# Designing a minibinder against ureidoglycolate lyase

The target, ureidoglycolate lyase from Betaproteobacteria: MTATTLTSLTIEPLTRAAFAPFGDVIQADDSVRHFTINEGNTERYHDLARIDPGEDGRAIVSIFRGLPRALPFTVTMMERHPKASQAFIPLSGRPYLVVVADPASRPTVADLRVFLCRGDQGVNYARGVWHHPLLGLDAVSDFLIIDRAGPGENCDVVQMEAPGVIPALD

The starting binder, a 64-residue miniprotein: PPKTPTQLQQEALEVALAKLQAQHAAFKAEANLDDEDDAIDDSHFKDQIKTLKVWLAGVRALNQ

Backbone model:
Amino acid sequence: MTATTLTSLTIEPLTRAAFAPFGDVIQADDSVRHFTINEGNTERYHDLARIDPGEDGRAIVSIFRGLPRALPFTVTMMERHPKASQAFIPLSGRPYLVVVADPASRPTVADLRVFLCRGDQGVNYARGVWHHPLLGLDAVSDFLIIDRAGPGENCDVVQMEAPGVIPALD
Amino acid sequence: PPKTPTQLQQEALEVALAKLQAQHAAFKAEANLDDEDDAIDDSHFKDQIKTLKVWLAGVRALNQ
């Protein structure tokens, strides 16, 4: 029970129910409204995410190319975007990790949730949700990003007073 | 002895911060900050530099 003991974080599967306090899950599945279009040849999975570029902002599209991160991984900081949502849609089909916390105040290690996301699941962080920067797994992976271009600062960042560790998978 | 994962992370963050600061300086040398798009891009650089500085400070504390 010394200061050298780091808290081990629990990794949970990404689901809409578990992620709901933090934002949207972008995934084609039967739990969302979906319907047939284009003469029966296309299924539309409708309205998966609320993209919010904020007042005076515009939505822009970028690609993030991330190097993979090794596990175990120590979470020492969190960031948030107080002016806009930020969506991450995997383009490479590989898994990745999302670390989030509610936007109420400075997050503690007890506030952190860690989700293992499949390569067919995107996320959209709601405005102001605390998150860790991209944590791709296995190999270099590309992500389509939808976020804000607009005036003013849009990144709050804090050090964790007590870091957490994301353990190795299985 | 071989470097620990957090020592490797620190080195990577130091390289990344230096590179981003150099890119920001090069941007500012060519930019017109009265232009809205250039002012927005300047803000993006500042946000990313702030993130890397805080991140690096935390990892340095782990490595002492």

The target site spans strands (including R58, M77, E79 and V157) and loops (including R69, H132, P133 and E153 to C155). The binder engages it mainly through helix 2. Every structure and binding verdict here comes from computation, not experiment. Each step mutates the template, the best binder so far, and is compared with it.

## Step 1: T6V

What does T6V, in helix 1, do to binding?

Predicted binding is essentially unchanged, so the template stays. Threonine and the similarly sized valine both just graze target T74, suggesting that the hydroxyl matters little.

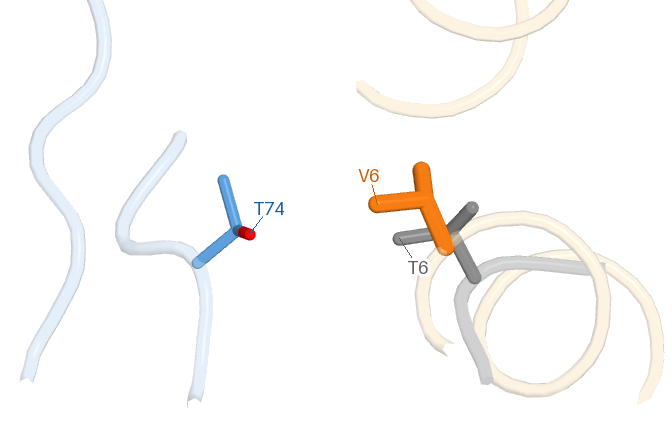
T6V beside target T74, with the old side chain gray, the new one orange and target residues blue. These views use one predicted model apiece and draw its polar contacts as dashes; a bond that most other predictions lack is treated as absent in the text.

## Step 2: Q9T and I40T

How does the binder fare with Q9T in helix 1 and I40T in helix 2?

Predicted binding is much weaker, and the pair is dropped. Binder Q9 brushed target R69 and F73, while I40 rested against target A149 and G150. The variant cannot be placed reliably, and neither mutation can be singled out.

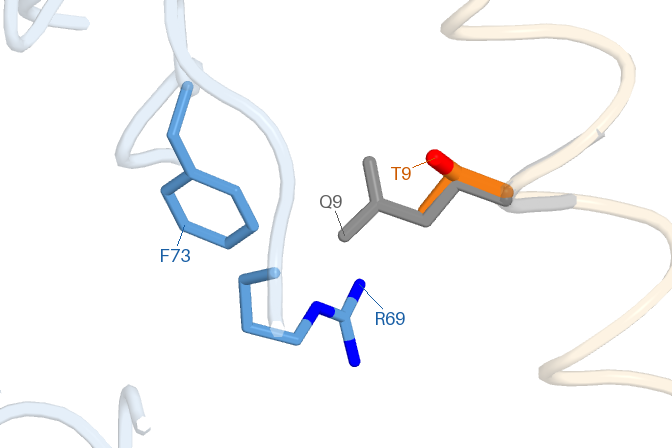
Q9T overlaid on the template's pose, with target R69 and F73.

## Step 3: I40D

What follows from I40D alone?

Predicted binding holds about level, and the template stands. Aspartate keeps the contact with target G150 but loses A149, so a hydrophobic side chain seems dispensable here.

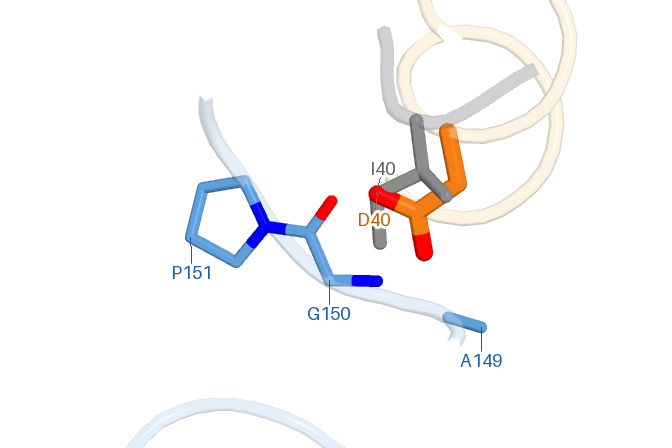
I40D with target A149, G150 and P151.

## Step 4: A57Q and V59T

What happens with A57Q and V59T, both in helix 2?

The pair is predicted to diminish binding and is discarded. Glutamine makes fuller contact with target Q159 than alanine did, and threonine, like valine, only skims target T76. Binder I40 loses its packing against target A149 and G150, perhaps because the helix shifts.

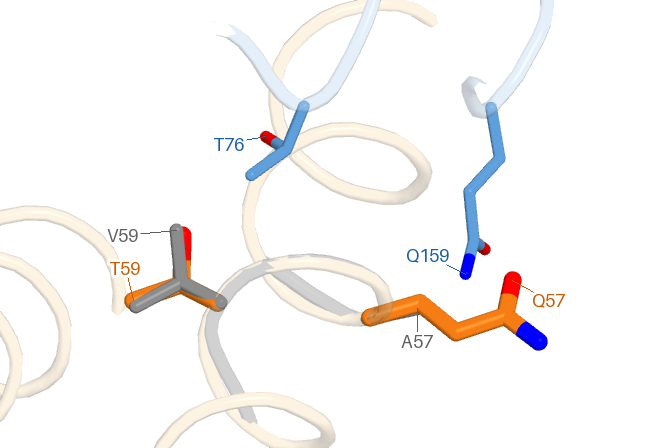
A57Q and V59T with target T76 and Q159.

## Step 5: Q9D

What is the effect of Q9D in helix 1?

It is predicted to boost binding and joins the template. Where glutamine hardly reached target R69 and F73, aspartate forms a salt bridge with R69. This pairing of opposite charges probably gives helix 1 an anchor.

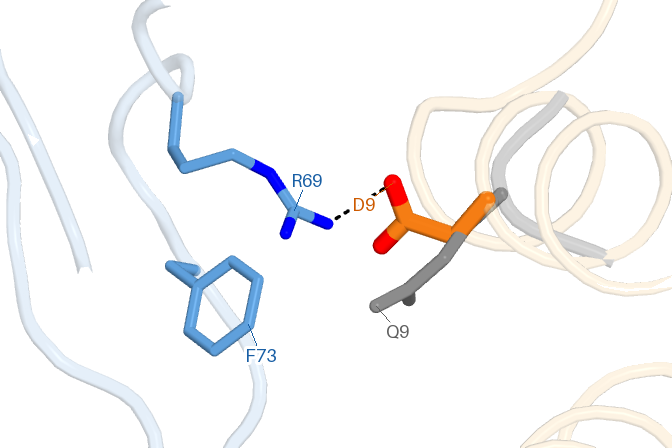
Q9D with target R69 and F73.

## Step 6: T51V and W55F

How do T51V and W55F, in helix 2, affect binding?

Predicted binding is weaker, so the pair is set aside. Valine gives up threonine's hydrogen bond to target E79 for glancing contacts. Phenylalanine, smaller than tryptophan, keeps target M77 and H132 but trades P133 for F73. Binder D47 also loses its hydrogen bond to the target N154 backbone. Either mutation could be responsible.

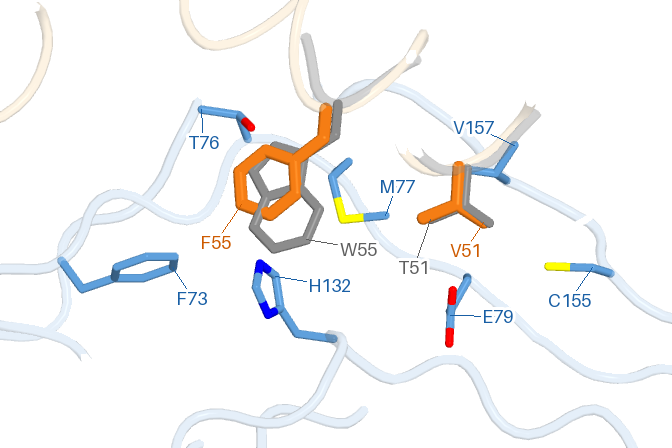
T51V and W55F with target F73, M77, E79, H132 and V157.

## Step 7: D9R

What does D9R do in helix 1?

It is predicted to diminish binding sharply, and D9 stays. The salt bridge with target R69 gives way to two neighboring positive charges, which likely repel. Binder H44 also loses its hydrogen bond to the target R148 backbone.

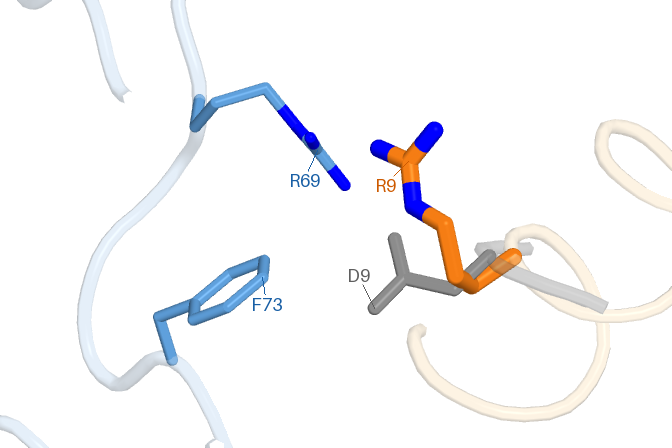
D9R with target R69 and F73.

## Step 8: D47E

What comes of D47E in helix 2?

Predicted binding barely moves, leaving the template as it is. Glutamate is one carbon longer, yet like aspartate it hydrogen-bonds to the target N154 backbone and lies against target C155.

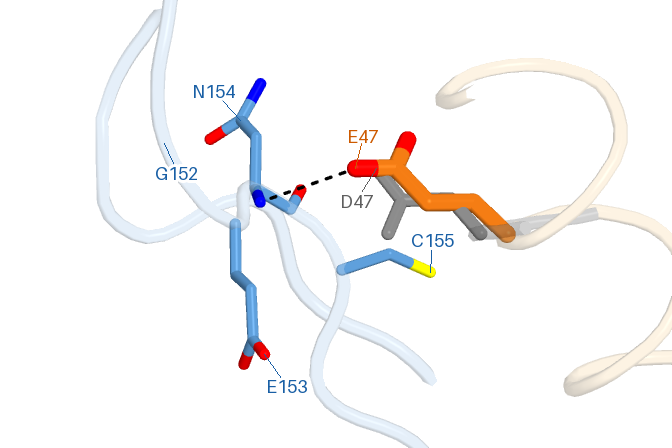
D47E with target G152 to C155.

## Step 9: W55D and G58S

How does the binder respond to W55D and G58S in helix 2?

Predicted binding is far weaker, and neither is kept. The variant has no dependable modelled position. Binder W55 covered target M77, H132 and P133, a patch that a small, charged aspartate probably suits poorly. Serine also adds bulk where glycine skirted target T76 and Q159, so either could contribute.

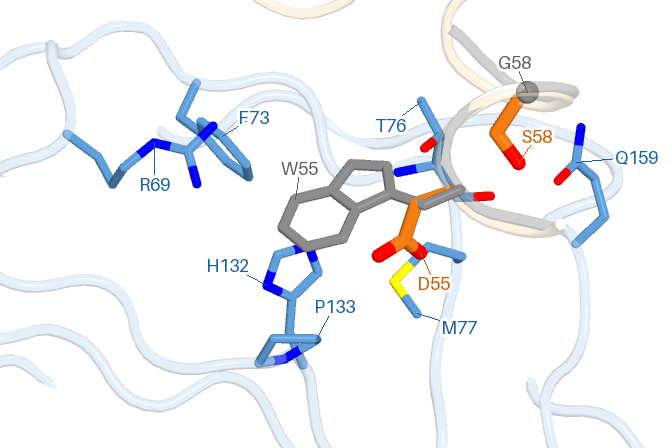
W55D and G58S overlaid on the template's pose, with target T76, M77, H132, P133 and Q159.

## Step 10: D37K and S43R

What results from D37K and S43R in helix 2?

Predicted binding is about the same, and the template is retained. Lysine forfeits aspartate's salt bridge with target R58 and finds no lasting partner. Arginine settles against target E153, whereas serine only grazed target G152. Binder D47 loses its hydrogen bond to target N154. Gains and losses may cancel.

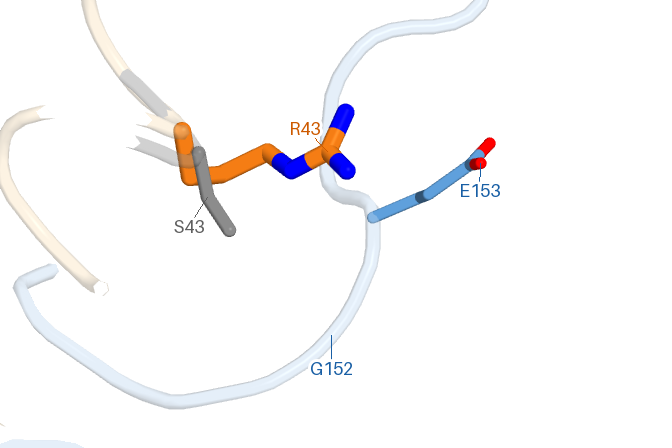
S43R with target G152 and E153.

## Step 11: G58N

What does G58N do in helix 2?

It is predicted to diminish binding greatly and is rejected. Glycine lightly touched target T76 and Q159; with asparagine, no convincing complex emerges. There may be too little room for a side chain, which would also fit the G58S result in step 9.

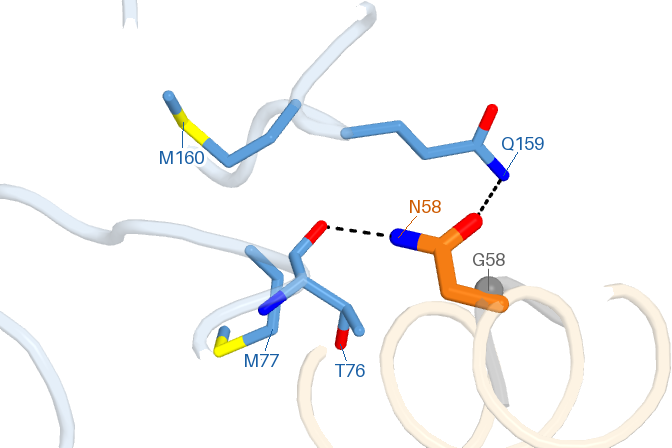
G58N with target T76, M77, Q159 and M160.

## Step 12: D47E and T51V

What happens when D47E and T51V are combined?

Predicted binding is stronger, and both enter the template. Glutamate keeps the hydrogen bond to the target N154 backbone and now rests against N154 as well as C155. Valine exchanges the hydrogen bond to target E79 for light contacts with target M77, E79, C155 and V157.

D47E alone was neutral, so the gain seems to need valine, whose nonpolar surface may suit these largely hydrophobic neighbors. That casts suspicion on W55F in step 6, although T51V remains untested alone.

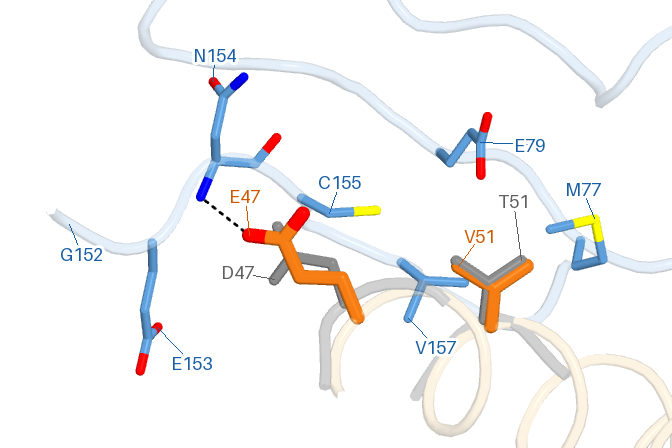
D47E and T51V with target M77, E79, N154, C155 and V157.

## Step 13: E47L and K50R

How do E47L and K50R, in helix 2, change binding?

The pair is predicted to diminish binding severely and is not adopted. Binder E47 and K50 hydrogen-bonded to the backbone of target N154 and C155, respectively, and the variant's placement is uncertain. Leucine's side chain cannot hydrogen-bond, and arginine has a bulkier tip than lysine; their effects cannot be separated.

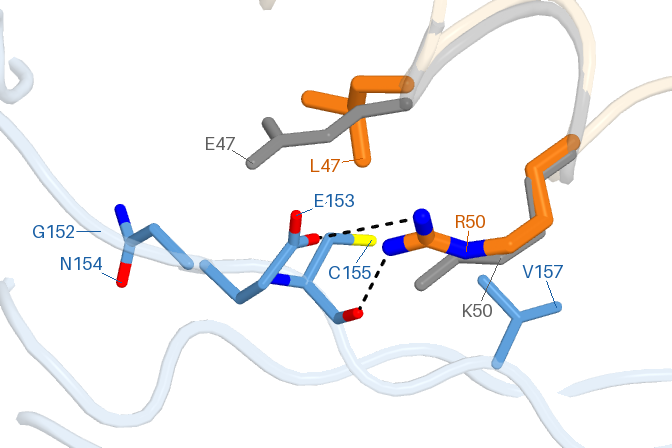
E47L and K50R with target N154, C155 and V157.

## Step 14: K50E and G58P

What is the result of K50E and G58P in helix 2?

Predicted binding is much weaker, so the template stays. No reliable arrangement is found. Glutamate reverses the charge of a lysine that bonded to target C155 and lay along target V157. Proline, replacing glycine near target Q159, tends to disrupt helices. Either might suffice.

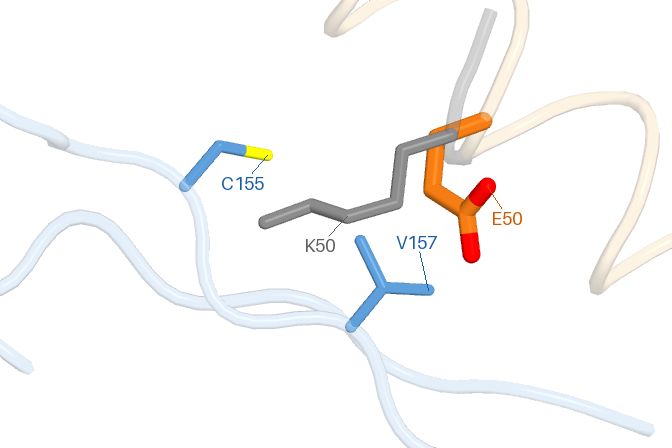
K50E with target C155 and V157.

## Step 15: Q48R

What does Q48R do in helix 2?

It is predicted to boost binding and is carried forward. Glutamine had no persistent target contact, but the longer, positive arginine forms a salt bridge with target E79, the former partner of binder T51. Binder V51 also settles against target V157. The new charge pair likely drives the gain.

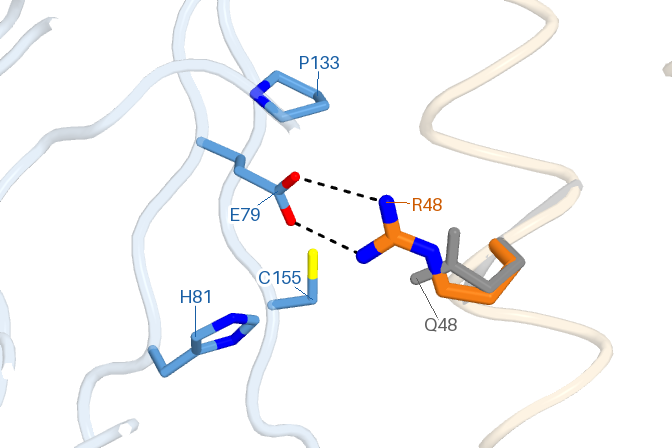
Q48R with target E79, H81, P133 and C155.

## Step 16: D37S

How does D37S, in helix 2, affect binding?

Predicted binding is weaker, and D37 remains. Short, neutral serine loses the salt bridge with target R58 and gains nothing stable. The bridge therefore seems useful; in step 10, S43R may have offset its loss, though that template differed.

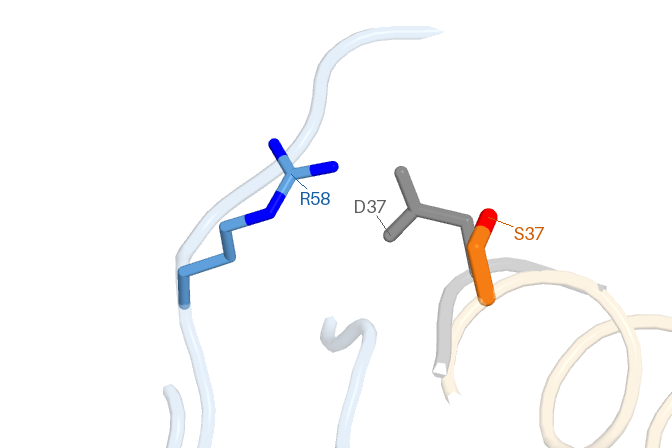
D37S with target R58.

## Step 17: R48D

What follows from R48D in helix 2?

Predicted binding is far weaker, so R48 is kept. Aspartate loses the salt bridge with target E79 and makes no consistent contact. Its negative charge may also be unwelcome near that glutamate.

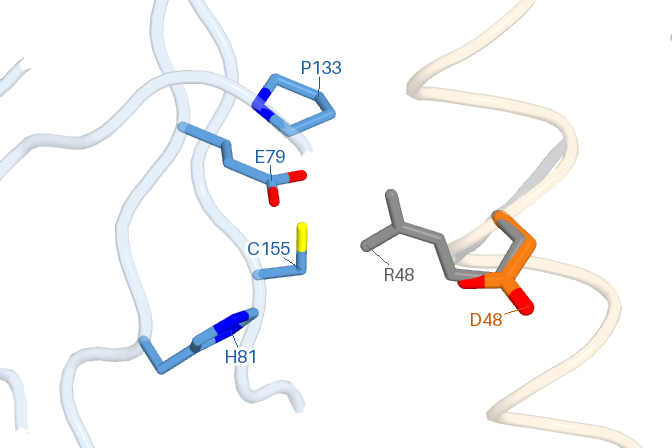
R48D with target E79, H81, P133 and C155.

## What this target wants from a binder

The best design carries Q9D, D47E, Q48R and T51V: PPKTPTQLDQEALEVALAKLQAQHAAFKAEANLDDEDDAIDDSHFKERIKVLKVWLAGVRALNQ

Its predicted binding is far stronger than the starting binder's, and its interface is modelled with confidence.

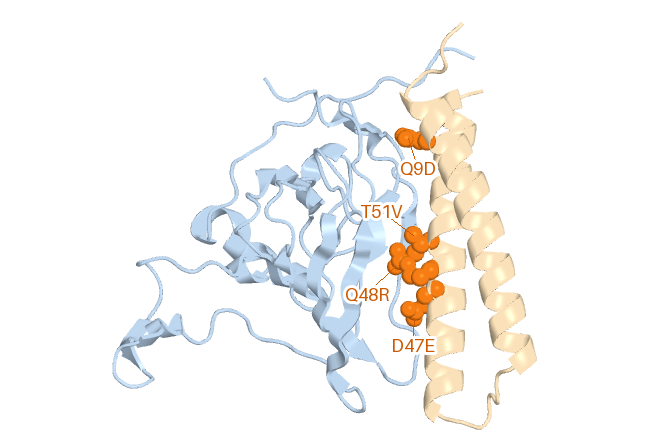
The final complex, with the target pale blue, the binder pale orange and side chains that differ from the start as orange spheres.

The predictions favor complementary charges: aspartates at binder positions 9 and 37 for target R69 and R58, and arginine at 48 for target E79. They also favor an acid at binder position 47 and lysine at 50, hydrogen-bonding to the backbone of target N154 and C155.

For packing, they favor binder V51 (alongside E47) against target V157, and the large ring of W55 over target M77, H132 and P133. Binder V54 and L62, never varied, add contacts with target V157 and Q159, and with T4, T76 and P163, respectively. Binder position 6 tolerates valine, and 40 tolerates aspartate.

The predictions argue against reversing the charge at binder position 9 or 48, removing the acid at 37 without compensation, or replacing glycine 58. Changes to binder K50 or W55 also look risky, though these were tried only alongside other mutations.